Student: A histidine sits beside a row of acidic residues on a helix of this target, a tautomerase family protein from Pseudomonas nitroreducens. How does a 69-residue minibinder meet that site?

Target: MPTVRISLRKGKQPQYLHELADTVYDAMHEAFNVPEGDQFVMIHQHEPEEFIYNRGYLGGPRSDDFVLIAITIGRPRDAQTKQALYRHLNALLGERLGIASEDVMVQITSSEADDWSFGGGRMGVMTRPDAVSAS

Starting binder: QTQFEAFLDFEDAMFKKQGVSAEKRAEVRALLKKEGAKLGMPNEENMSYDELRAAERKLRKIGRAFVAQ

Computed backbone of the complex, before any changes:
């Protein structure tokens, strides 16, 4: 159900991008109990002039390896669960890709079932094409 | 250079960055070659993109488990 948009500077190898996407998915699977194989990840690579960010705002220092991870989730999660995700994702990215702790910025946007259409112009129903969501 | 050789080089570079010794990196590279062969690597021409991604993911787990010993 969740979708992920990852923004970073262009120049990483395909293997880096694959592991980056998979690691974000692993963190969500483990902290949010996202089902196995439920991966919707889009990677946005930018030339330097297309990716302008503050090197020290509420954190830092941020390097040229800075990555912004925007996650849209299908239902609200409590603060404790989100904190667990932030910590776990940061640890995994450091362990697997050597990304510095302060180079990882995460934003979560919460949504409801009726904010989604998974295809066919149908309003979001999680598992069945003809199911009707309760509002 | 094949996509599988690029994958092995990338894994080696990441393990080196993590401080893994040259001896252990050589051992895990040999292991990943052996396990990759079971998954059809390096014959990526006969694999879909999704199959290649799944194989890479599996091999990364194997490599991390070996290094953690």
């Amino acid at each position: 159900m969740p979708t992920v948009r990852i923004s970073l500077r262009k120049g990483k190898q395909p293997q880096y991008l694959h592991e980056l996407a998979d690691t974000v998915y692993d963190a969500m699977h483990e902290a949010f109990n996202v089902p196995e194989g439920d991966q919707f990840v889009m990677i946005h690579q930018h030339e330097p002039e297309e990716f302008i960010y503050n090197r020290g705002y509420l954190g830092g220092p941020r390097s040229d390896d800075f990555v912004l991870i925007a996650i849209t989730i299908g239902r609200p999660r409590d603060a404790q669960t989100k904190q667990a995700l932030y910590r776990h994702l940061n640890a995994l990215l450091g362990e697997r890709l050597g990304i510095a702790s302060e180079d990882v910025m995460v934003q979560i946007t919460s949504s409801e079932a009726d904010d989604w259409s998974f295809g066919g112009g149908r309003m979001g129903v999680m598992t069945r094409p003809d199911a009707v969501s309760a509002s | 250079q094949t996509q599988f050789e690029a994958f092995l080089d990338f894994e080696d570079a990441m393990f080196k960055k993590q401080g893994v010794s040259a001896e252990k990196r050589a051992e895990v590279r040999a292991l990943l070659k052996k396990e990759g062969a079971k998954l059809g690597m390096p014959n990526e021409e006969n694999m879909s993109y999704d199959e290649l991604r799944a194989a890479e993911r599996k091999l990364r787990k194997i490599g991390r488990a070996f290094v953690a010993q």

Tutor: The binder's third helix hydrogen-bonds to that histidine, target His18, through Tyr49 and Glu56, while its Arg53, Arg57, Arg60 and Arg64 form salt bridges along the target's Glu19, Asp22 and Asp26. From its first helix, Phe7, Phe10 and Met14 cover a patch made of target Gln15, Tyr16 and Leu97. Every structure and outcome here is a computer prediction, with nothing measured in a lab.

Student: Each replacement is made in the binder, on the best design so far. What does Ala6→His do?

Tutor: It scores below the start. Ala6, in the first helix, only grazes target Gln15, and histidine does the same, so the contacts don't explain the drop.

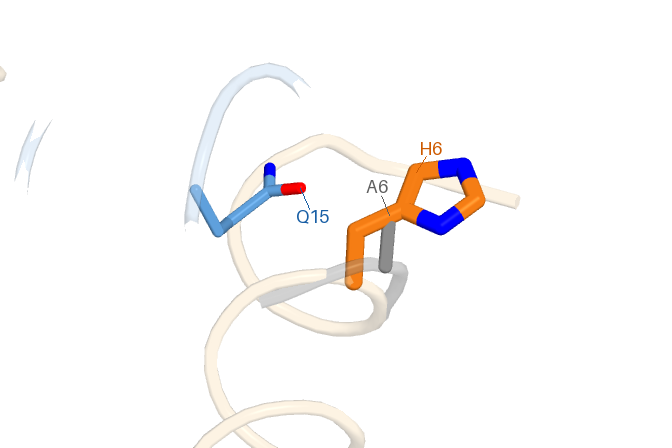
Ala6→His near target Gln15, with the old side chain gray, the new one orange and target residues blue. Only one of the repeated predictions is pictured each time, with dashes for its possible hydrogen bonds; the discussion ignores those that don't recur across predictions.

Student: And Tyr49→Leu?

Tutor: The modelled interaction gets weaker. Tyrosine lies against target His18 and hydrogen-bonds to it, whereas leucine makes no lasting contact. Binder Arg57 gains packing against target Asp22, but that apparently cannot make up for the ring and its hydroxyl.

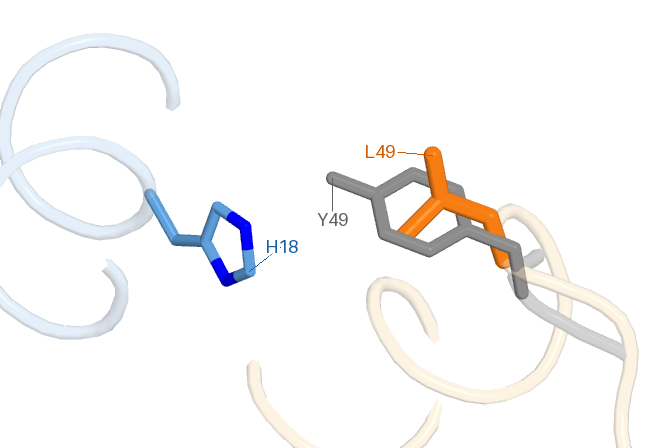
Tyr49→Leu beside target His18.

Student: What about Ala6→Gly/Phe10→Gln/Tyr49→Met/Arg64→Trp?

Tutor: That is expected to hurt badly, and the binder can no longer be placed reliably. The design gives up Phe10's ring on the target patch, Tyr49's bond to target His18 and Arg64's bridge to target Glu19. Glycine may also loosen the helix, but the blame can't be divided.

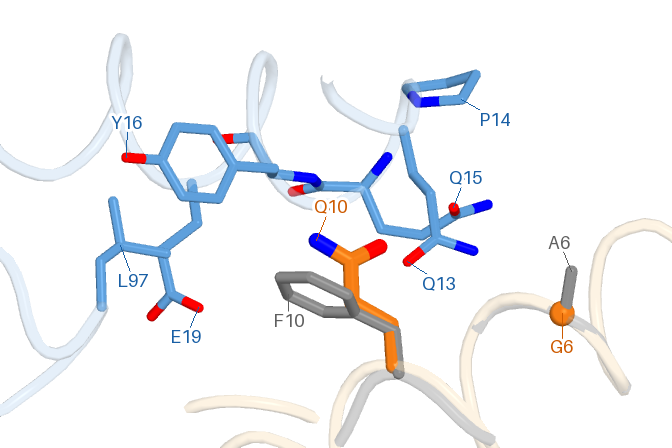
Phe10→Gln and Ala6→Gly, laid onto the earlier pose, near target Gln15, Tyr16 and Leu97.

Student: How does the binder's Gln18→Lys fare?

Tutor: It scores below the start. Lysine keeps glutamine's hydrogen bond to the backbone of target Glu95 and adds packing there, while binder Arg64 stops resting against target Arg96. Perhaps added positive charge is unwelcome near Arg96, though the contacts give no clear reason.

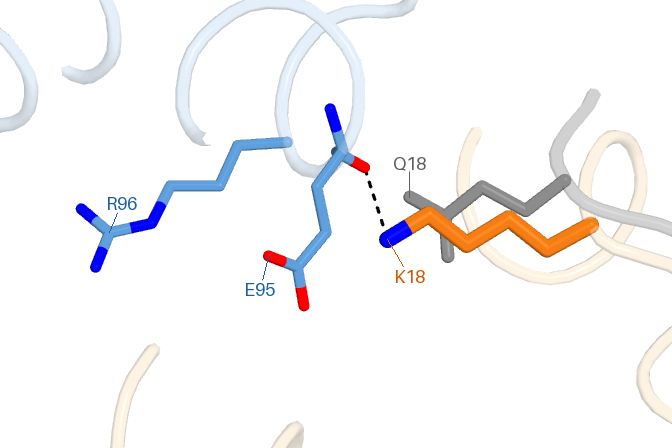
Gln18→Lys with target Glu95 and Arg96.

Student: What happens with Phe10→Met/Glu11→His/Arg53→Tyr/Arg57→Ile?

Tutor: The modelled interaction gets much weaker, and the binder moves to another surface. Met10 lies against target Glu30, Ala31, Ala84 and His88, and Tyr53 hydrogen-bonds to target Asn90 and the backbone of Ala91. Losing the phenyl ring along with bridges to target Asp22 and Asp26 probably leaves too little to favor the original site.

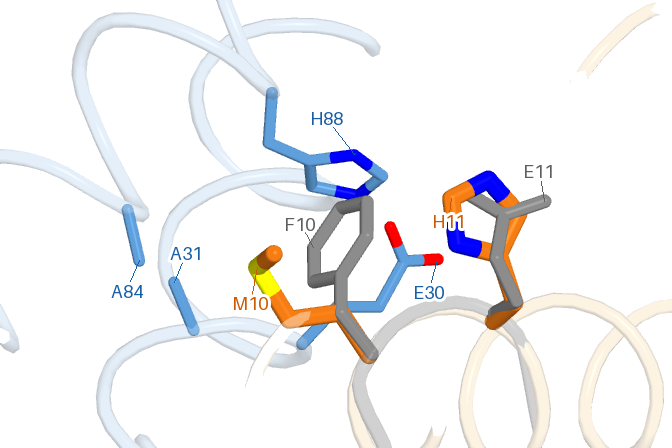
Phe10→Met and Glu11→His near target Glu30, Ala31, Ala84 and His88, with the old binder laid onto the new pose.

Student: And Ala6→Thr/Phe10→Tyr/Lys17→Gly/Arg57→Lys?

Tutor: This design scores far below the start, with no trustworthy placement. Tyrosine and lysine look conservative, yet they alter the residues facing target Leu97 and Asp26. Lys17 only brushes the target, but glycine there could destabilize the first helix. Any of these might contribute.

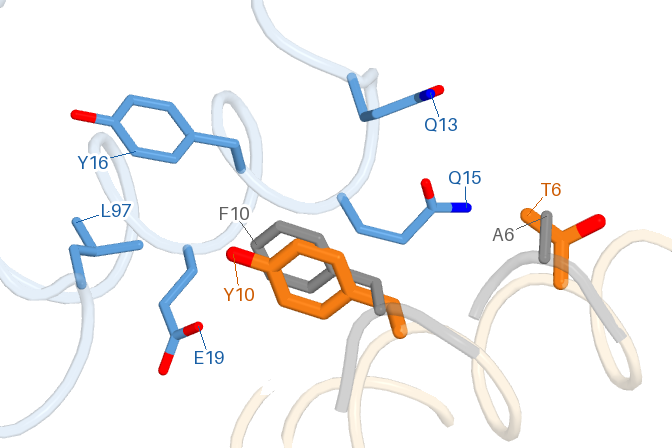
Phe10→Tyr and Ala6→Thr near target Gln15, Tyr16 and Leu97.

Student: What does Arg57→Ile do alone?

Tutor: It is expected to hurt greatly. Arginine forms a salt bridge with target Asp26, and with isoleucine the binder has no dependable position. A short, uncharged side chain cannot pair with a carboxylate, which suggests that reach and positive charge matter at this end of the acidic row.

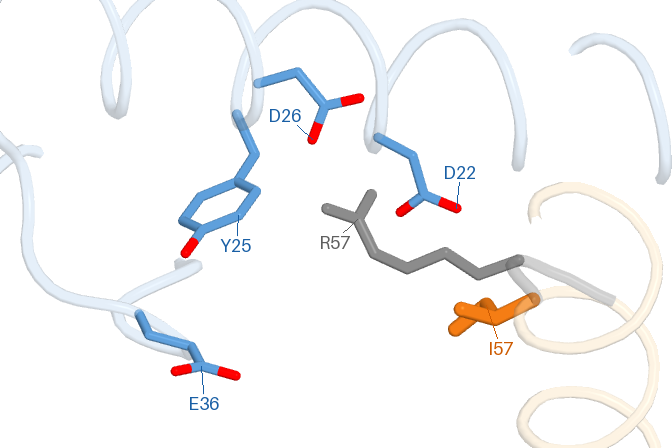
Arg57→Ile with target Asp22, Tyr25 and Asp26.

Student: And Glu56→Lys?

Tutor: The modelled interaction becomes far weaker. Glutamate hydrogen-bonds to target His18, while the lysine design finds no convincing fit. A carboxylate can accept a hydrogen bond from histidine and lysine cannot. Lysine also adds positive charge among the binder's arginines, which may compound the loss.

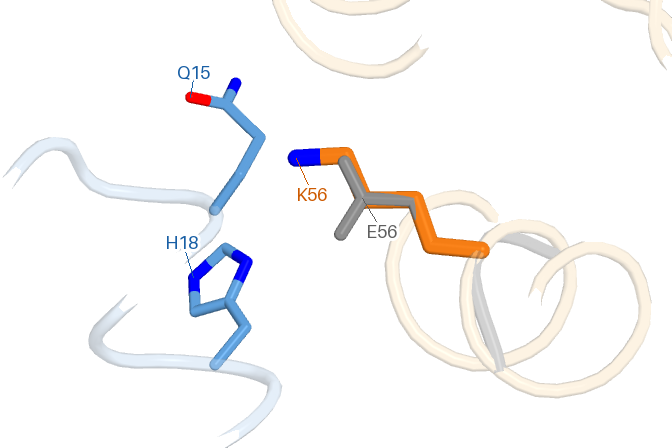
Glu56→Lys, laid onto the earlier pose, near target Gln15 and His18.

Student: What about Phe10→Tyr by itself?

Tutor: It scores below the start. The ring still meets target Gln15 and Tyr16, but trades Leu97 for Gln13, and binder Arg64 loses its packing against target Arg96. The hydroxyl plausibly draws the ring toward polar neighbors and away from the leucine.

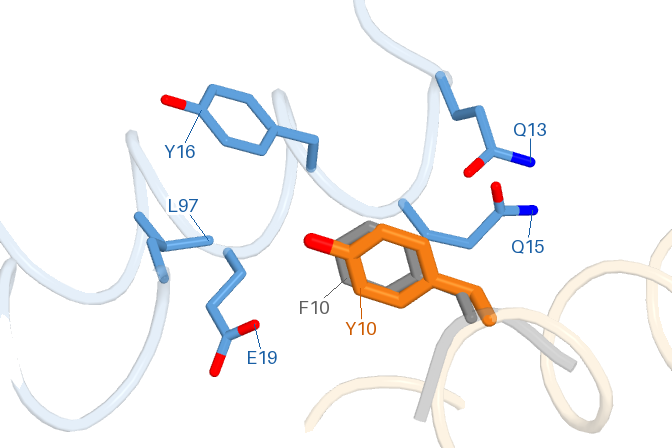
Phe10→Tyr among target Gln13, Gln15, Tyr16 and Leu97.

Student: How about Phe10→Asp/Lys17→Asn/Arg57→Asn/Arg64→Gln?

Tutor: That is expected to hurt severely, and no reliable complex emerges. Aspartate puts a charge where a ring lay against target Leu97, and neutral amides replace the arginines bridging to target Asp26 and Glu19. Packing and charge pairing probably both suffer.

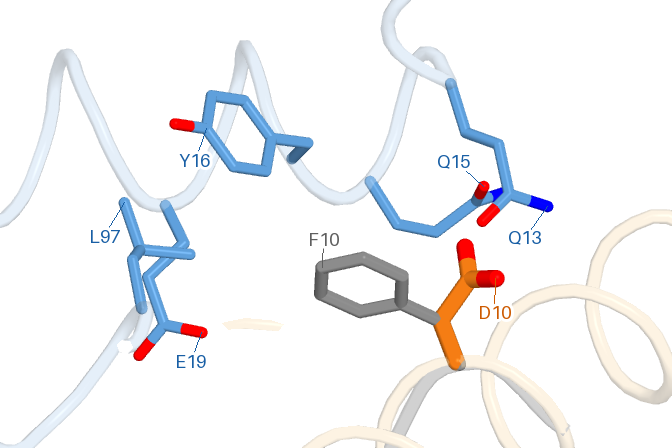
Phe10→Asp, laid onto the earlier pose, near target Tyr16, Glu19 and Leu97.

Student: And Glu11→Lys/Arg53→Ala/Arg57→Ile/Arg60→Met?

Tutor: It scores far below the start, and its placement is uncertain. Lysine removes a negative charge close to target Glu19, but the other replacements strip away most of the arginines facing the acidic row. Arg57→Ile is very damaging alone, so this says little about its companions.

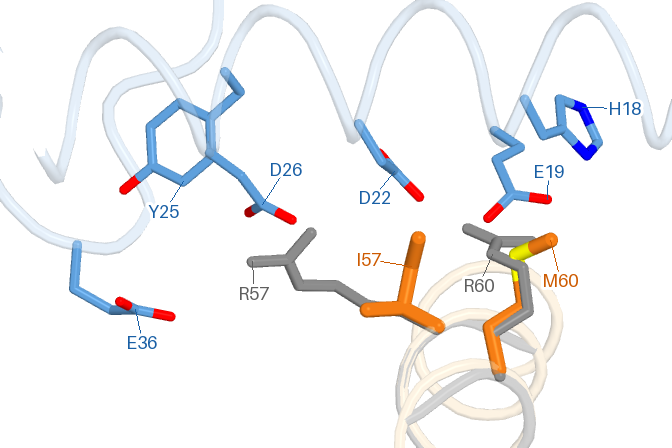
Arg60→Met and Arg57→Ile, laid onto the earlier pose, along target Glu19, Asp22 and Asp26.

Student: What does Arg64→Asp do?

Tutor: The modelled interaction gets much weaker. Arg64 bridges to target Glu19 while lying against the like-charged target Arg96. Aspartate might seem a partner for Arg96, yet the binder loses any clear position. Likely the pairing with Glu19 matters more, and a short acid turns that attraction into repulsion.

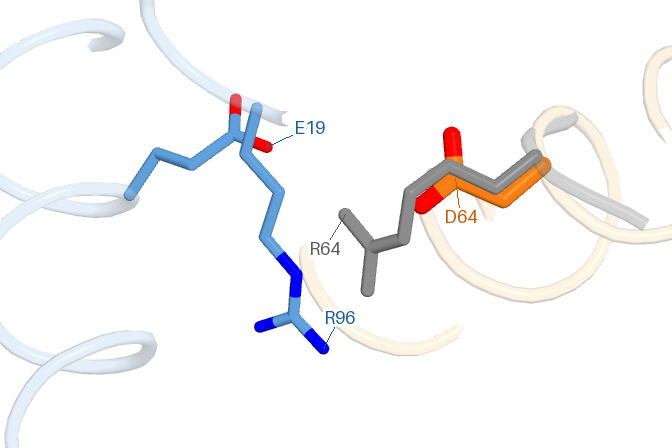
Arg64→Asp with target Glu19 and Arg96.

Student: And Ala6→Gln/Phe10→Met/Arg60→Tyr/Arg64→Gln?

Tutor: This scores far below the start, with no dependable contacts to read. Arg60 and Arg64 are target Glu19's salt-bridge partners, and both become neutral while Phe10 loses its ring. Either loss could be responsible.

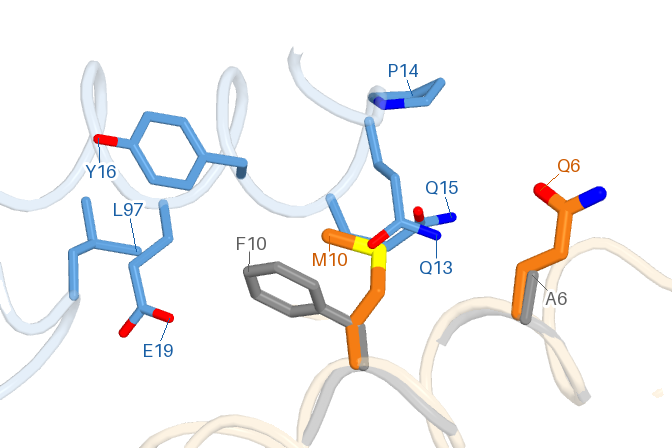
Phe10→Met and Ala6→Gln, laid onto the earlier pose, near target Gln15, Tyr16 and Leu97.

Student: What of Phe7→Ala/Glu11→Gln/Arg60→Tyr/Arg64→Gln?

Tutor: It is expected to hurt heavily, again leaving the placement unresolved. Phe10 survives here, so suspicion falls on the shared loss of Arg60 and Arg64 opposite target Glu19. Still, alanine also removes Phe7's bulk beside target Gln15, so the cause isn't isolated.

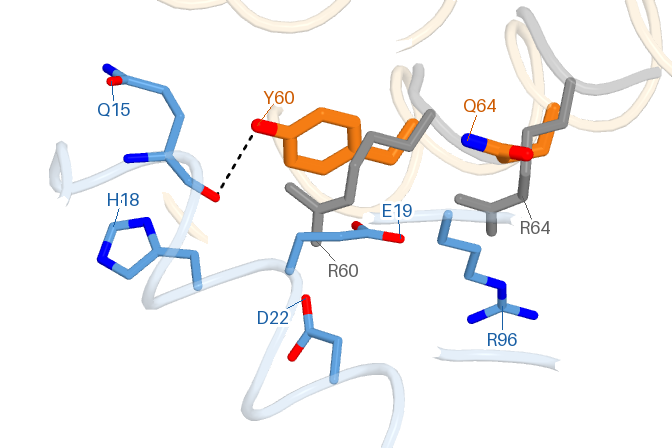
Arg60→Tyr and Arg64→Gln near target Glu19, Asp22 and Arg96.

Student: And Ala6→Leu/Phe10→Tyr/Arg53→Asn/Arg57→Asn?

Tutor: The modelled interaction gets far weaker, without a credible arrangement. Asparagine lacks the length and charge to reproduce the bridges to target Asp22 and Asp26, which probably adds to the cost Phe10→Tyr carries alone.

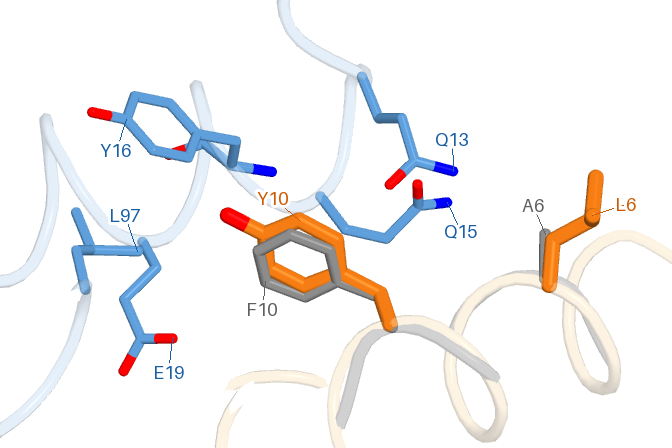
Phe10→Tyr and Ala6→Leu, laid onto the earlier pose, near target Gln15, Tyr16 and Leu97.

Student: How does Phe7→Leu/Glu11→Asn/Arg53→Ile/Glu56→Asp compare?

Tutor: It scores about level with the start, which remains the best design so far. Asp56 keeps the hydrogen bond to target His18, and Ile53 still rests against that histidine, though without a bridge to target Asp22. Binder Tyr49 loses His18, and Arg57 loses its bridge to target Asp26 but now lies against Asp22. Leu7 only skims target Gln15, and Asn11 removes a like charge near target Glu19. Gains and losses may be cancelling.

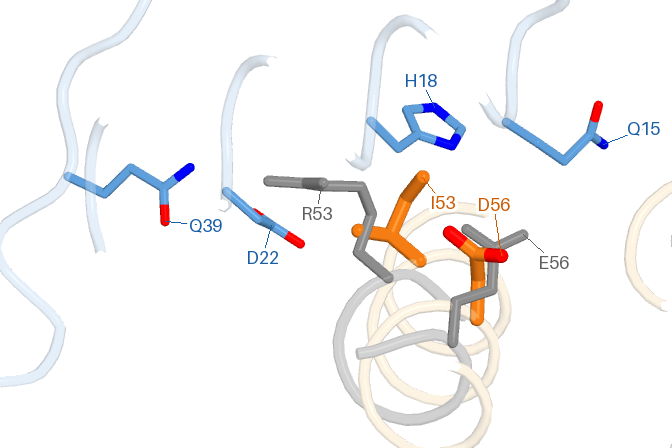
Arg53→Ile and Glu56→Asp near target His18 and Asp22.

Student: And Phe7→Leu on its own?

Tutor: The modelled interaction gets stronger, making this the best design so far. Leucine sits against target Gln15 as phenylalanine does, and binder Glu56 now also presses against target His18. The smaller side chain may let the helices settle more snugly. Leu7 is carried forward.

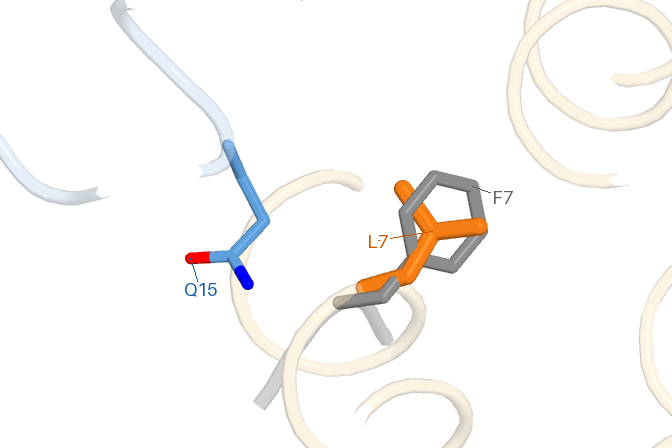
Phe7→Leu beside target Gln15.

Student: On that design, what does Gln3→Lys/Glu11→Met/Gln18→Arg/Met41→Leu do?

Tutor: It is expected to help, and all four replacements are kept. New contacts hardly explain it: Lys3 just brushes target Gln15, Arg18 grazes target Glu95 without the former backbone hydrogen bond, and neither Met11 nor the loop residue Leu41 touches the target steadily. Relief of repulsion between binder Glu11 and target Glu19 is plausible, but no design isolates it.

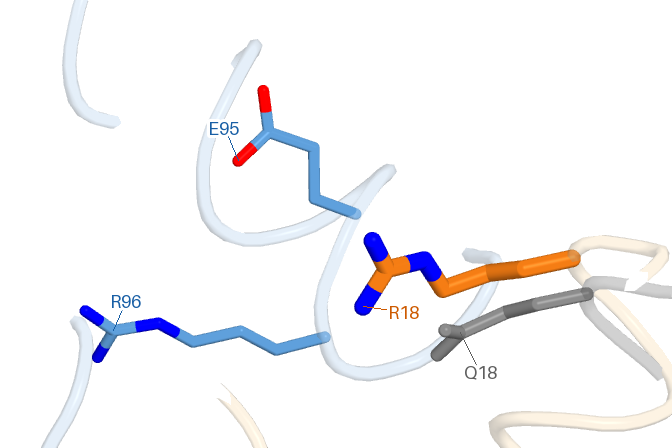
Gln18→Arg with target Glu95 and Arg96.

Student: What about Lys17→Glu/Tyr49→Phe/Arg57→Lys/Arg60→Trp?

Tutor: It scores far below the best design so far. In that design Arg57 bridges to target Asp22 and Asp26, whereas lysine lies against Asp22 and hydrogen-bonds to target Gln39. Trp60 touches target Glu19 without arginine's salt bridges, Phe49 loses hold of target His18, and Glu17 eases off target Gly98. The lost charge pairs are a likely cause, though the effects can't be separated.

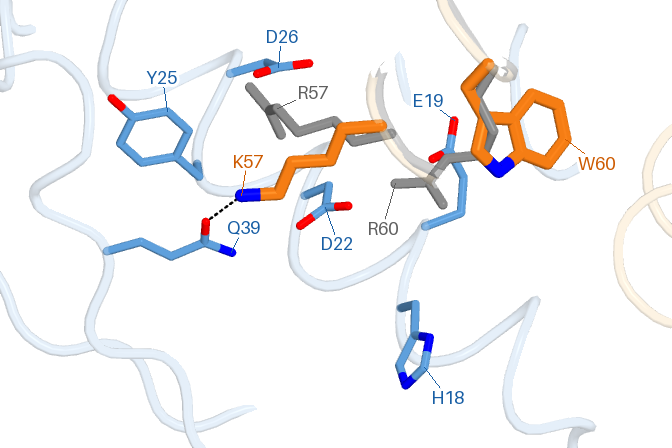
Arg57→Lys and Arg60→Trp near target Glu19, Asp22, Asp26 and Gln39.

Student: Which design comes out best overall?

Tutor: The one carrying Gln3→Lys/Phe7→Leu/Glu11→Met/Gln18→Arg/Met41→Leu. It scores far above the start, and its interface is predicted with confidence.

Final binder: QTKFEALLDFMDAMFKKRGVSAEKRAEVRALLKKEGAKLGLPNEENMSYDELRAAERKLRKIGRAFVAQ

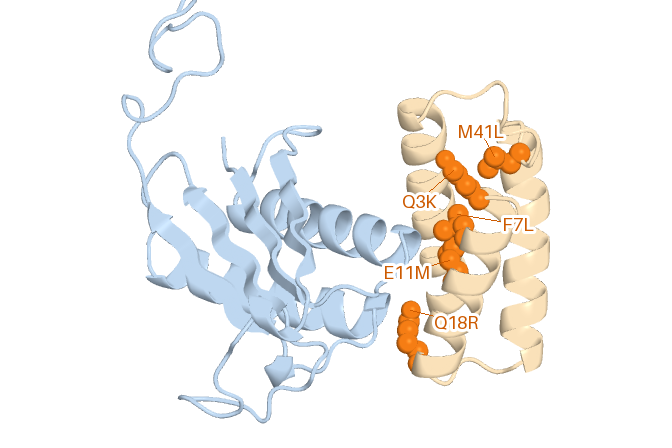
The whole final complex, with the target pale blue, the binder pale orange and side chains that differ from the start as orange spheres.

Student: So what does this target want from a binder?

Tutor: The predictions favor arginines along one helix face, opposite target Glu19, Asp22 and Asp26. The evidence is most direct for binder Arg57 and Arg64. Arg60 is only replaced alongside other residues, always with a large drop, while Arg53 gives way to isoleucine in one combination at no net cost. Around target His18, they favor tyrosine at binder position 49 and an acid at 56.

On the first helix, they favor Phe10 against target Gln15, Tyr16 and Leu97, and leucine over phenylalanine at position 7. Binder Met14 also covers Leu97, though it is never varied, and a neutral residue at 11 may help. The things to avoid, by these predictions, are stripping arginines from the face that meets the acidic row, reversing the charge at binder position 56 or 64, and making position 10 more polar.